The binder covers a largely helical surface of the PTS transporter subunit EIIB from Pseudostreptobacillus hongkongensis, where nonpolar side chains lie among charged ones beside the N-terminal loop. Every judgment of binding here comes from computed structures, and nothing has been measured.

Target sequence: MAMFMSDEARALLIYEGIGKKENVDSLENCSTRIRVGVNNLDIINRNLLLEAGAKDIVIVGEDGVQIVMGNKTVPVMEELKKIMK

Starting binder: SEEEERERRRARRVFLKLLRSVKRFVRENAGDVSRRLLREVRRRLRALEAMEENAAYMELIHAIVILYNLRHAVRMALERRARDGGGGEHDDQ

Modelled complex:
């Protein structure tokens, strides 16, 4: 059972790594990426996002972060939305 | 603040769940990894178990990362052993 490496734990690390709700202007996803609009790119913790299971992190402009999560994207995003509420 | 304490408690709940899960995973696979890796993983798990109940939020975040890394190290060791042995040896052959 892989539930101890749960989507909740990954989402918590992503939440911290993107600077919590205070740094997040927008949050959406496709099937393979979580797409975050942020206020301040300087506080993004790339290493923490990689530890959360990101395959890659793509910076878009001055305020966009795409977190490549592959097949974990949707379930992790569901948990991240709960934390963001 | 109230929100900060809520976040700390969430992180602690996640940490404790993950700690229990990784301890079980290591115990179940102890016979399939090197003695050196097992010793190192157990040493780090004992340190995490010793964390204070009032540990700070960022201490808990770092502890969660350590737990992921420990599990990953054990899993990679198991996968390498399976690949190396899988070239010609399986019980069901």
């Amino acid at each position: 059972m892989a539930m101890f490496m749960s989507d909740e734990a990954r989402a918590l690390l992503i939440y911290e790594g993107i600077g919590k709700k205070e740094n997040v202007d927008s949050l959406e996803n496709c099937s393979t990426r979580i797409r975050v609009g942020v206020n301040n790119l300087d506080i993004i913790n790339r290493n923490l996002l990689l530890e959360a299971g990101a395959k890659d992190i793509v910076i878009v402009g001055e305020d966009g972060v795409q977190i490549v999560m592959g097949n974990k994207t949707v379930p992790v995003m569901e948990e991240l939305k709960k934390i963001m509420k | 603040s109230e929100e900060e304490e809520r976040e700390r408690r969430r992180a602690r709940r996640v940490f404790l769940k993950l700690l229990r899960s990784v301890k079980r995973f290591v115990r179940e696979n102890a016979g399939d990894v090197s003695r050196r890796l097992l010793r190192e993983v157990r040493r780090r798990l004992r340190a995490l178990e010793a964390m204070e109940e009032n540990a700070a939020y960022m201490e808990l975040i770092h502890a969660i990362v350590i737990l992921y890394n420990l599990r990953h190290a054990v899993r990679m060791a198991l996968e390498r052993r399976a690949r190396d042995g899988g070239g010609g040896e399986h019980d069901d052959q």

The binder's first and third helices meet the target's Phe4, Leu12 and Leu13 and the surrounding Glu8, Tyr15, Glu16, Lys20 and Glu51. Each trial mutates the best binder so far, called the baseline.

## Trial 1: position 65

The predicted outcome of arginine in place of Val65, in the third helix, is an improvement. Valine touches the target's Leu13 and Glu51. Arginine gives up Leu13, reaches Leu48 and forms a salt bridge with Glu51. Its long, positively tipped side chain probably suits a spot where a leucine adjoins an acid. This variant becomes the baseline.

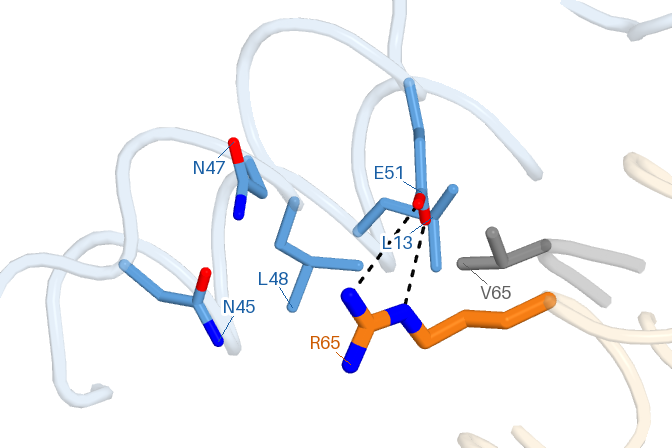
Arginine in place of Val65 near the target's Leu13, Leu48 and Glu51, with the old side chain gray, the new one orange and target residues blue. The close-ups each come from a single predicted structure, whose polar contacts are dashed; the text goes by what most predictions agree on, which may be fewer bonds.

## Trial 2: positions 14, 68, 71 and 75

Once isoleucine is introduced in place of Val14, with lysine for Tyr68, alanine for Arg71 and asparagine for Arg75, the modelled interaction strengthens. In the first helix, Ile14 brings a little more hydrocarbon to the same target residues, Glu8, Ala9 and Leu12. Lys68 keeps the target's Met5 and Glu51 but leaves Phe4, Ala71 still touches Phe4, and position 75 shifts from Met1 to Met3. The credit cannot be divided, and all four mutations enter the baseline.

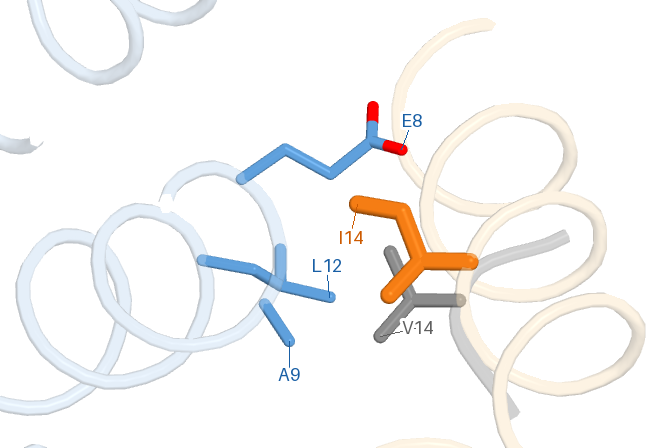
Isoleucine in place of Val14, with the target's Glu8, Ala9 and Leu12.

## Trial 3: position 32

The binder bearing lysine in place of Asp32 is predicted to engage the target about as tightly as the baseline does. Neither side chain, in the first helix, makes lasting contact with the target, which may explain why reversing the charge matters little. The baseline stands.

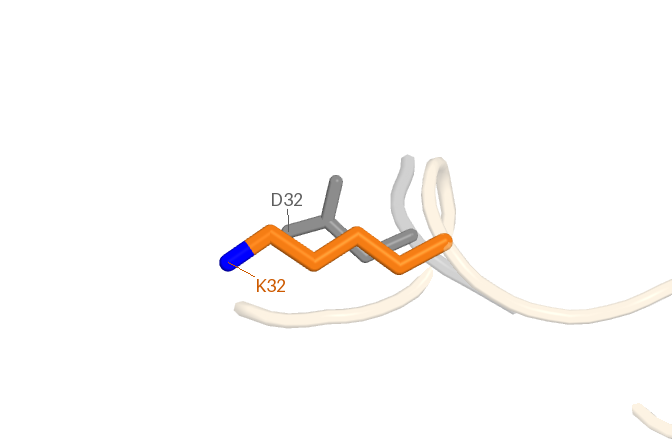
Lysine in place of Asp32, with no target residue near enough to draw.

## Trial 4: positions 14, 57, 71 and 72

With phenylalanine in place of both Ile14 and Ala71, arginine for Tyr57 and tyrosine for His72, the binder is expected to grip far more loosely than the baseline. No reliable arrangement of the complex emerges, so the new contacts are unknown. The added rings may crowd the interface, and Tyr57 is no longer there to hydrogen-bond to the target's Glu16. The set is dropped.

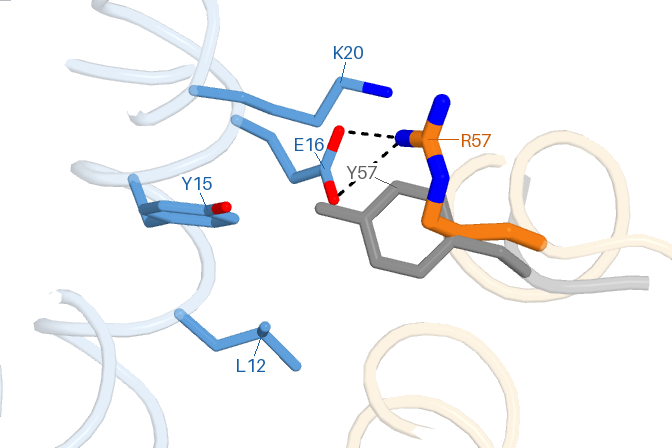
Arginine in place of Tyr57, with the target's Leu12, Tyr15, Glu16 and Lys20.

## Trial 5: positions 10, 57, 58 and 91

Computationally, the binder carrying glutamate in place of Arg10, arginine for Tyr57, isoleucine for Met58 and histidine for Asp91 binds very unfavorably compared with the baseline. Arg57 forms a salt bridge with the target's Glu16 but sits near Lys20, where like charges may repel. Glu10 loses the target's Ile83, Ile58 only grazes Glu16, and loop position 91 stays clear. A new salt bridge need not mean a net gain, and the baseline is unchanged.

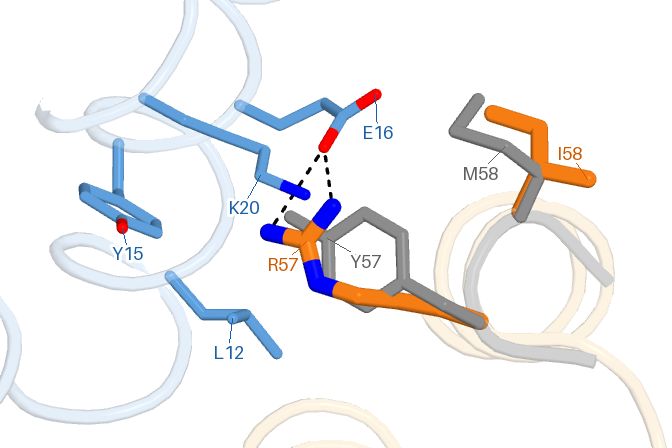
Arginine in place of Tyr57 and isoleucine in place of Met58, with the target's Leu12, Tyr15, Glu16 and Lys20.

## Trial 6: positions 3, 61, 64 and 68

The computed outcome of aspartate in place of Glu3, arginine for Ile61, leucine for Ile64 and tyrosine for Lys68 is a loss. Asp3 preserves a salt bridge to the target's Lys21. Arg61 pairs with the target's Glu16 and reaches Leu48 but abandons Leu12 and Leu13, while Leu64 loses Met5 and Leu13. Tyr68 trades the target's Glu51 for Met1 and Phe4. Uncovering the leucines plausibly costs more than the new contacts repay. None of these is kept.

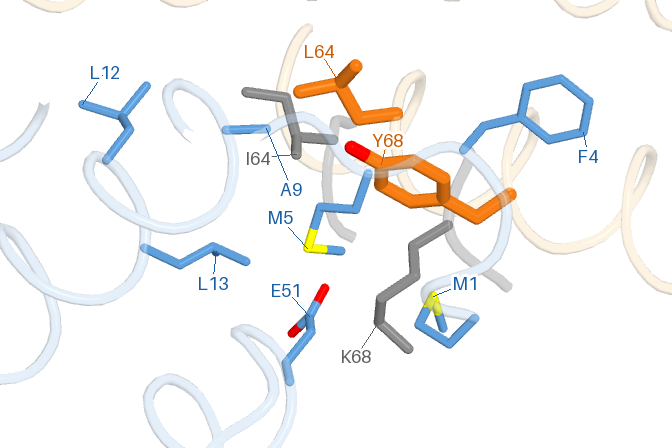
Tyrosine in place of Lys68 and leucine in place of Ile64, with target residues including Phe4, Met5, Leu13 and Glu51.

## Trial 7: positions 25, 57, 64 and 72

Once alanine is introduced in place of Phe25, with histidine for Tyr57, leucine for Ile64 and tryptophan for His72, the predicted interaction weakens sharply. His57 still hydrogen-bonds to the target's Glu16 but no longer rests against Lys20. Along the target, Ala25 shifts from Phe4 to Met3, Leu64 shifts from Met5 and Leu13 to Leu12, and Trp72 loses Met1. Poorer nonpolar coverage may be responsible, and the baseline stays.

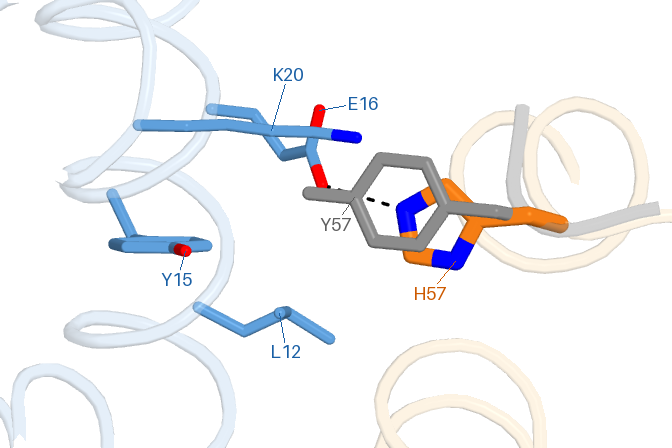
Histidine in place of Tyr57, with the target's Leu12, Tyr15, Glu16 and Lys20.

## Trial 8: position 17

The binder bearing arginine in place of Lys17 engages the target, in the model, about as tightly as the baseline does. Both side chains reach from the first helix to form a salt bridge with the target's Glu8, so they seem interchangeable. Lysine is retained.

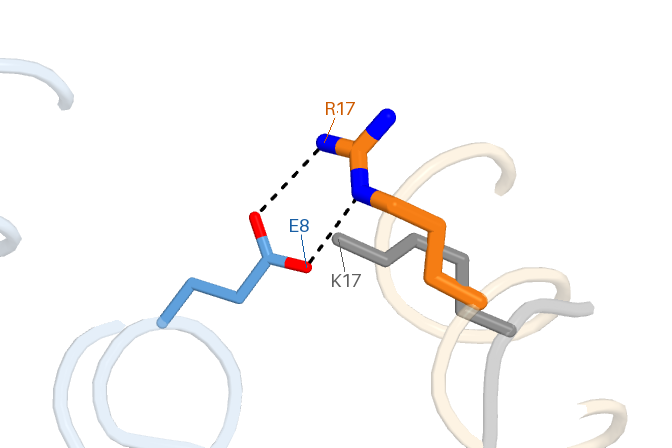
Arginine in place of Lys17, with the target's Glu8.

## Trial 9: positions 18, 21, 32 and 76

With tryptophan in place of Leu18, glutamate for both Ser21 and Met76, and lysine for Asp32, the binder is predicted to grip more tightly than the baseline. Where leucine touches only the target's Phe4, the broad indole ring spans Met3, Phe4 and Met5. Glu21 and Lys32 merely brush that N-terminal loop, and Glu76 makes no lasting contact. The binder's Phe25, Ala71 and Asn75 also gain contacts on the loop, although Lys17 loses its salt bridge. Tryptophan is the likeliest contributor but is not tested alone. All four join the baseline.

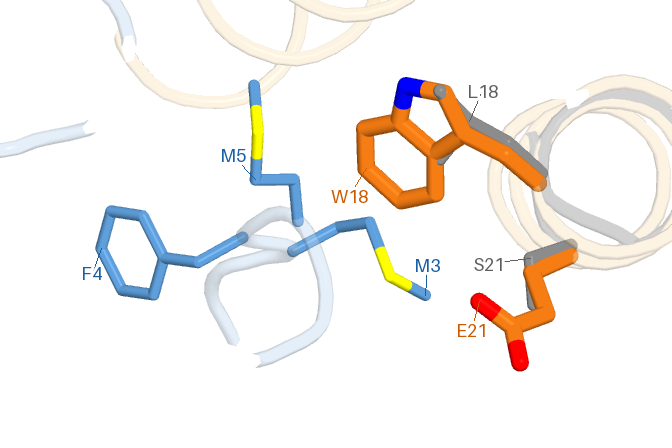
Tryptophan in place of Leu18 and glutamate in place of Ser21, with the target's Met3, Phe4 and Met5.

## Trial 10: positions 18, 21, 25 and 61

Computationally, the binder carrying valine in place of Trp18, phenylalanine for Glu21 and tryptophan for both Phe25 and Ile61 compares very unfavorably with the baseline. The complex cannot be modelled with confidence. Valine may be too small to cover the target's N-terminal loop, and Trp61 too bulky beside its Leu12 and Leu13. The variant is set aside.

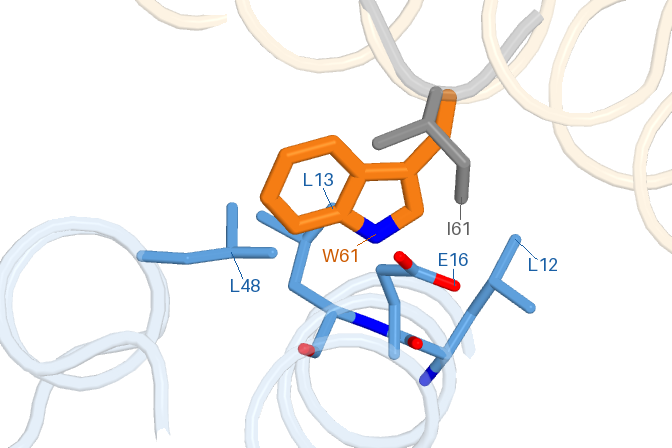
Tryptophan in place of Ile61, laid onto the baseline's pose, with the target's Leu12, Leu13, Glu16 and Leu48.

## Trial 11: positions 10, 18, 58 and 61

The modelled outcome of glutamate in place of Arg10, isoleucine for Trp18, threonine for Met58 and leucine for Ile61 is a large loss. Ile18 touches the target's Ala9 instead of Met3, Phe4 and Met5. Thr58 leaves the target's Glu16, Leu61 loses Leu13, and Glu10 hardly reaches Ile83. The binder's Lys17 regains its salt bridge, but this apparently cannot offset the thinner packing. The baseline holds.

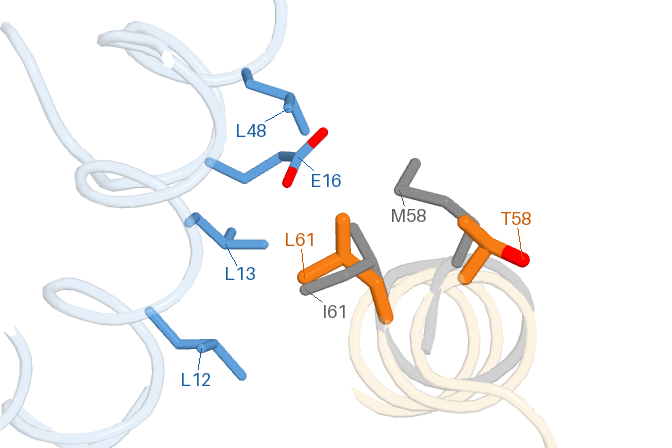
Leucine in place of Ile61 and threonine in place of Met58, with the target's Leu12, Leu13, Glu16 and Leu48.

## Trial 12: position 7

Once tyrosine is introduced in place of Glu7, in the first helix, the computed interaction weakens greatly. Like glutamate, tyrosine hydrogen-bonds to the target's Tyr15 and lies against Tyr15 and Lys20. Being neutral, however, it cannot form the salt bridge with Lys20. This lone mutation suggests that the charge matters, so Glu7 stays.

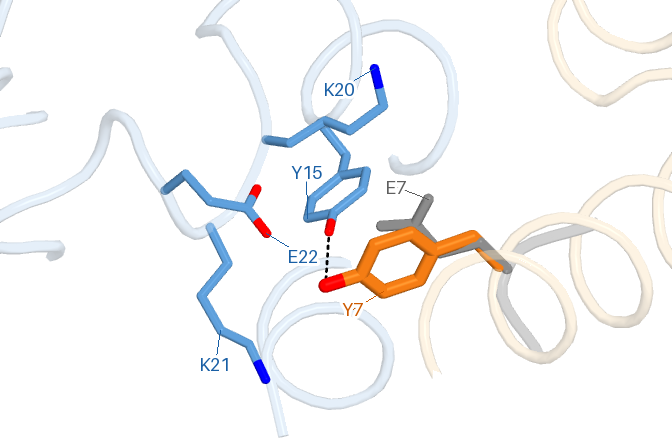
Tyrosine in place of Glu7, with the target's Tyr15, Lys20, Lys21 and Glu22.

## Trial 13: positions 7, 14, 18 and 68

The binder bearing methionine in place of Glu7, lysine for Ile14, phenylalanine for Trp18 and tyrosine for Lys68 is expected to engage far less tightly than the baseline does. Its placement on the target is too uncertain to assign contacts. Possible causes include losing the acid that faces the target's Lys20 and putting a charge beside its Ala9 and Leu12. Nothing is carried forward.

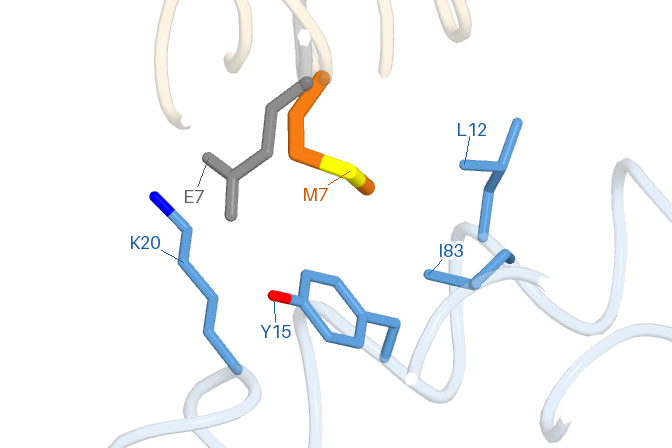
Methionine in place of Glu7, with the target's Leu12, Tyr15, Lys20 and Ile83.

## Trial 14: positions 3, 7, 14 and 68

With lysine in place of Glu3, aspartate for Glu7, leucine for Ile14 and glutamine for Lys68, the binder is predicted to grip more loosely than the baseline. Asp7 keeps the bonds to the target's Tyr15 and Lys20, though it packs less against Lys20. Lys3 trades the salt bridge with the target's Lys21 for a hydrogen bond to Tyr15. Leu14 loses the target's Ala9, and Gln68 loses Glu51. These small losses may add up, and the baseline remains.

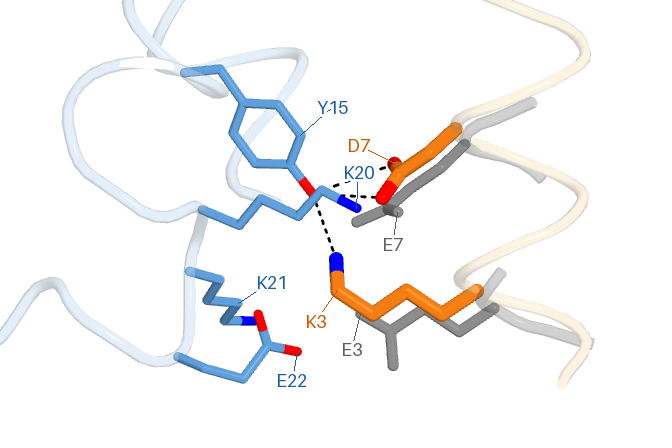
Aspartate in place of Glu7 and lysine in place of Glu3, with the target's Tyr15, Lys20, Lys21 and Glu22.

## Trial 15: positions 10, 25, 57 and 75

Computationally, the binder carrying glutamate in place of Arg10, leucine for Phe25 and arginine for both Tyr57 and Asn75 binds much less favorably than the baseline. No dependable binding geometry is found. In the baseline, Phe25 covers the target's Met1, Ala2 and Met3, and Asn75 hydrogen-bonds to the Met3 backbone. Disturbing these contacts may contribute, but Glu10 and Arg57 also accompany earlier losses. The set is discarded.

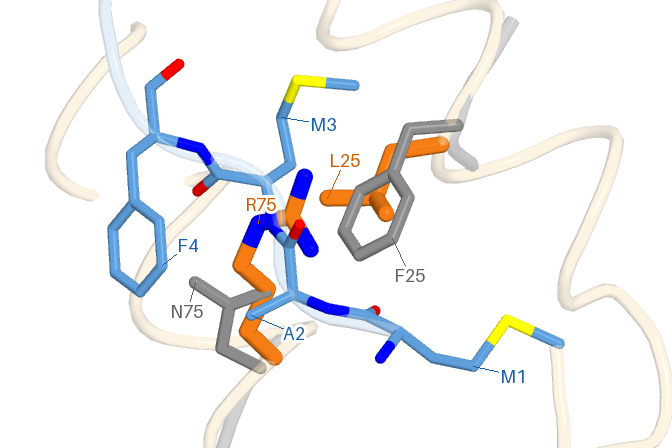
Arginine in place of Asn75 and leucine in place of Phe25, laid onto the baseline's pose, with the target's Met1, Ala2, Met3 and Phe4.

## Trial 16: position 65

The predicted outcome of histidine in place of Arg65 is a large loss. Shorter and mostly uncharged, histidine replaces the salt bridge to the target's Glu51 with a hydrogen bond and no longer reaches Leu48. Valine also lacks both features, which suggests that charge and reach count here. Arg65 stays.

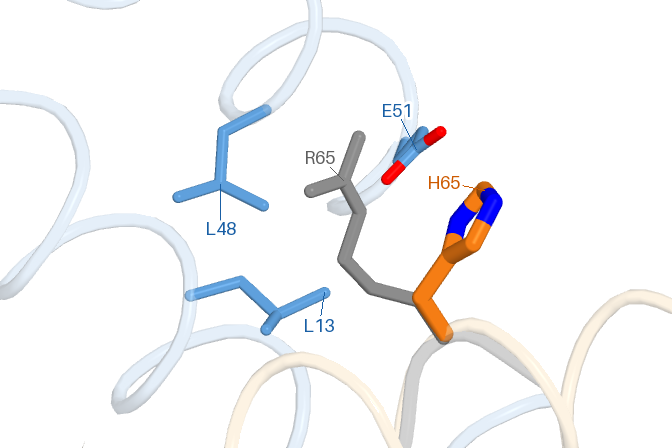
Histidine in place of Arg65, with the target's Leu13, Leu48 and Glu51.

## What the target asks of a binder

The best design is that of trial 9, which includes the mutations of trials 1 and 2. It has a confidently modelled interface and is predicted to bind far better than the starting binder.

Final binder: SEEEERERRRARRIFLKWLREVKRFVRENAGKVSRRLLREVRRRLRALEAMEENAAYMELIHAIRILKNLAHAVNEALERRARDGGGGEHDDQ

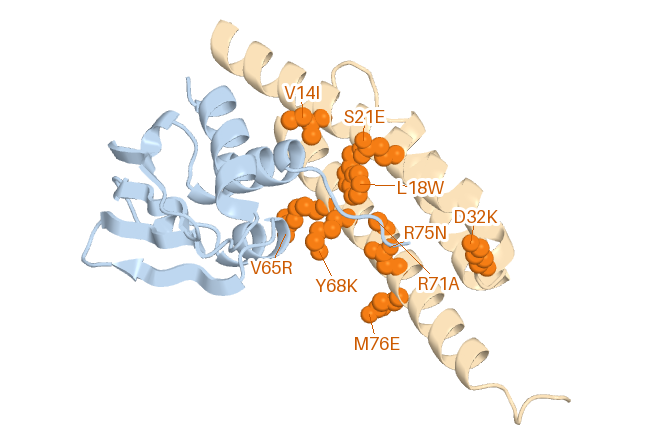
The final complex, with the target pale blue, the binder pale orange and side chains that differ from the start as orange spheres.

The predictions most clearly favor two charged binder residues, each tested by single mutation: an acid at position 7 facing the target's Lys20 and Tyr15, and arginine at 65 reaching its Glu51 and Leu48.

Combined mutations give less direct support to the rest. They favor isoleucines at binder positions 14 and 61 over the target's Ala9, Leu12 and Leu13, and Trp18 and Phe25 against its N-terminal loop, with Asn75 bonding to the backbone. They also favor neutral Tyr57 between the target's Glu16 and Lys20, with the binder's Met58 alongside.

The predictions argue against neutralizing binder positions 7 or 65 and, more tentatively, against shrinking 18 or 25, putting charge or bulk at 14 or 61, and using glutamate at 10 or arginine at 57. Salt bridges appear most useful when they leave the surrounding packing intact.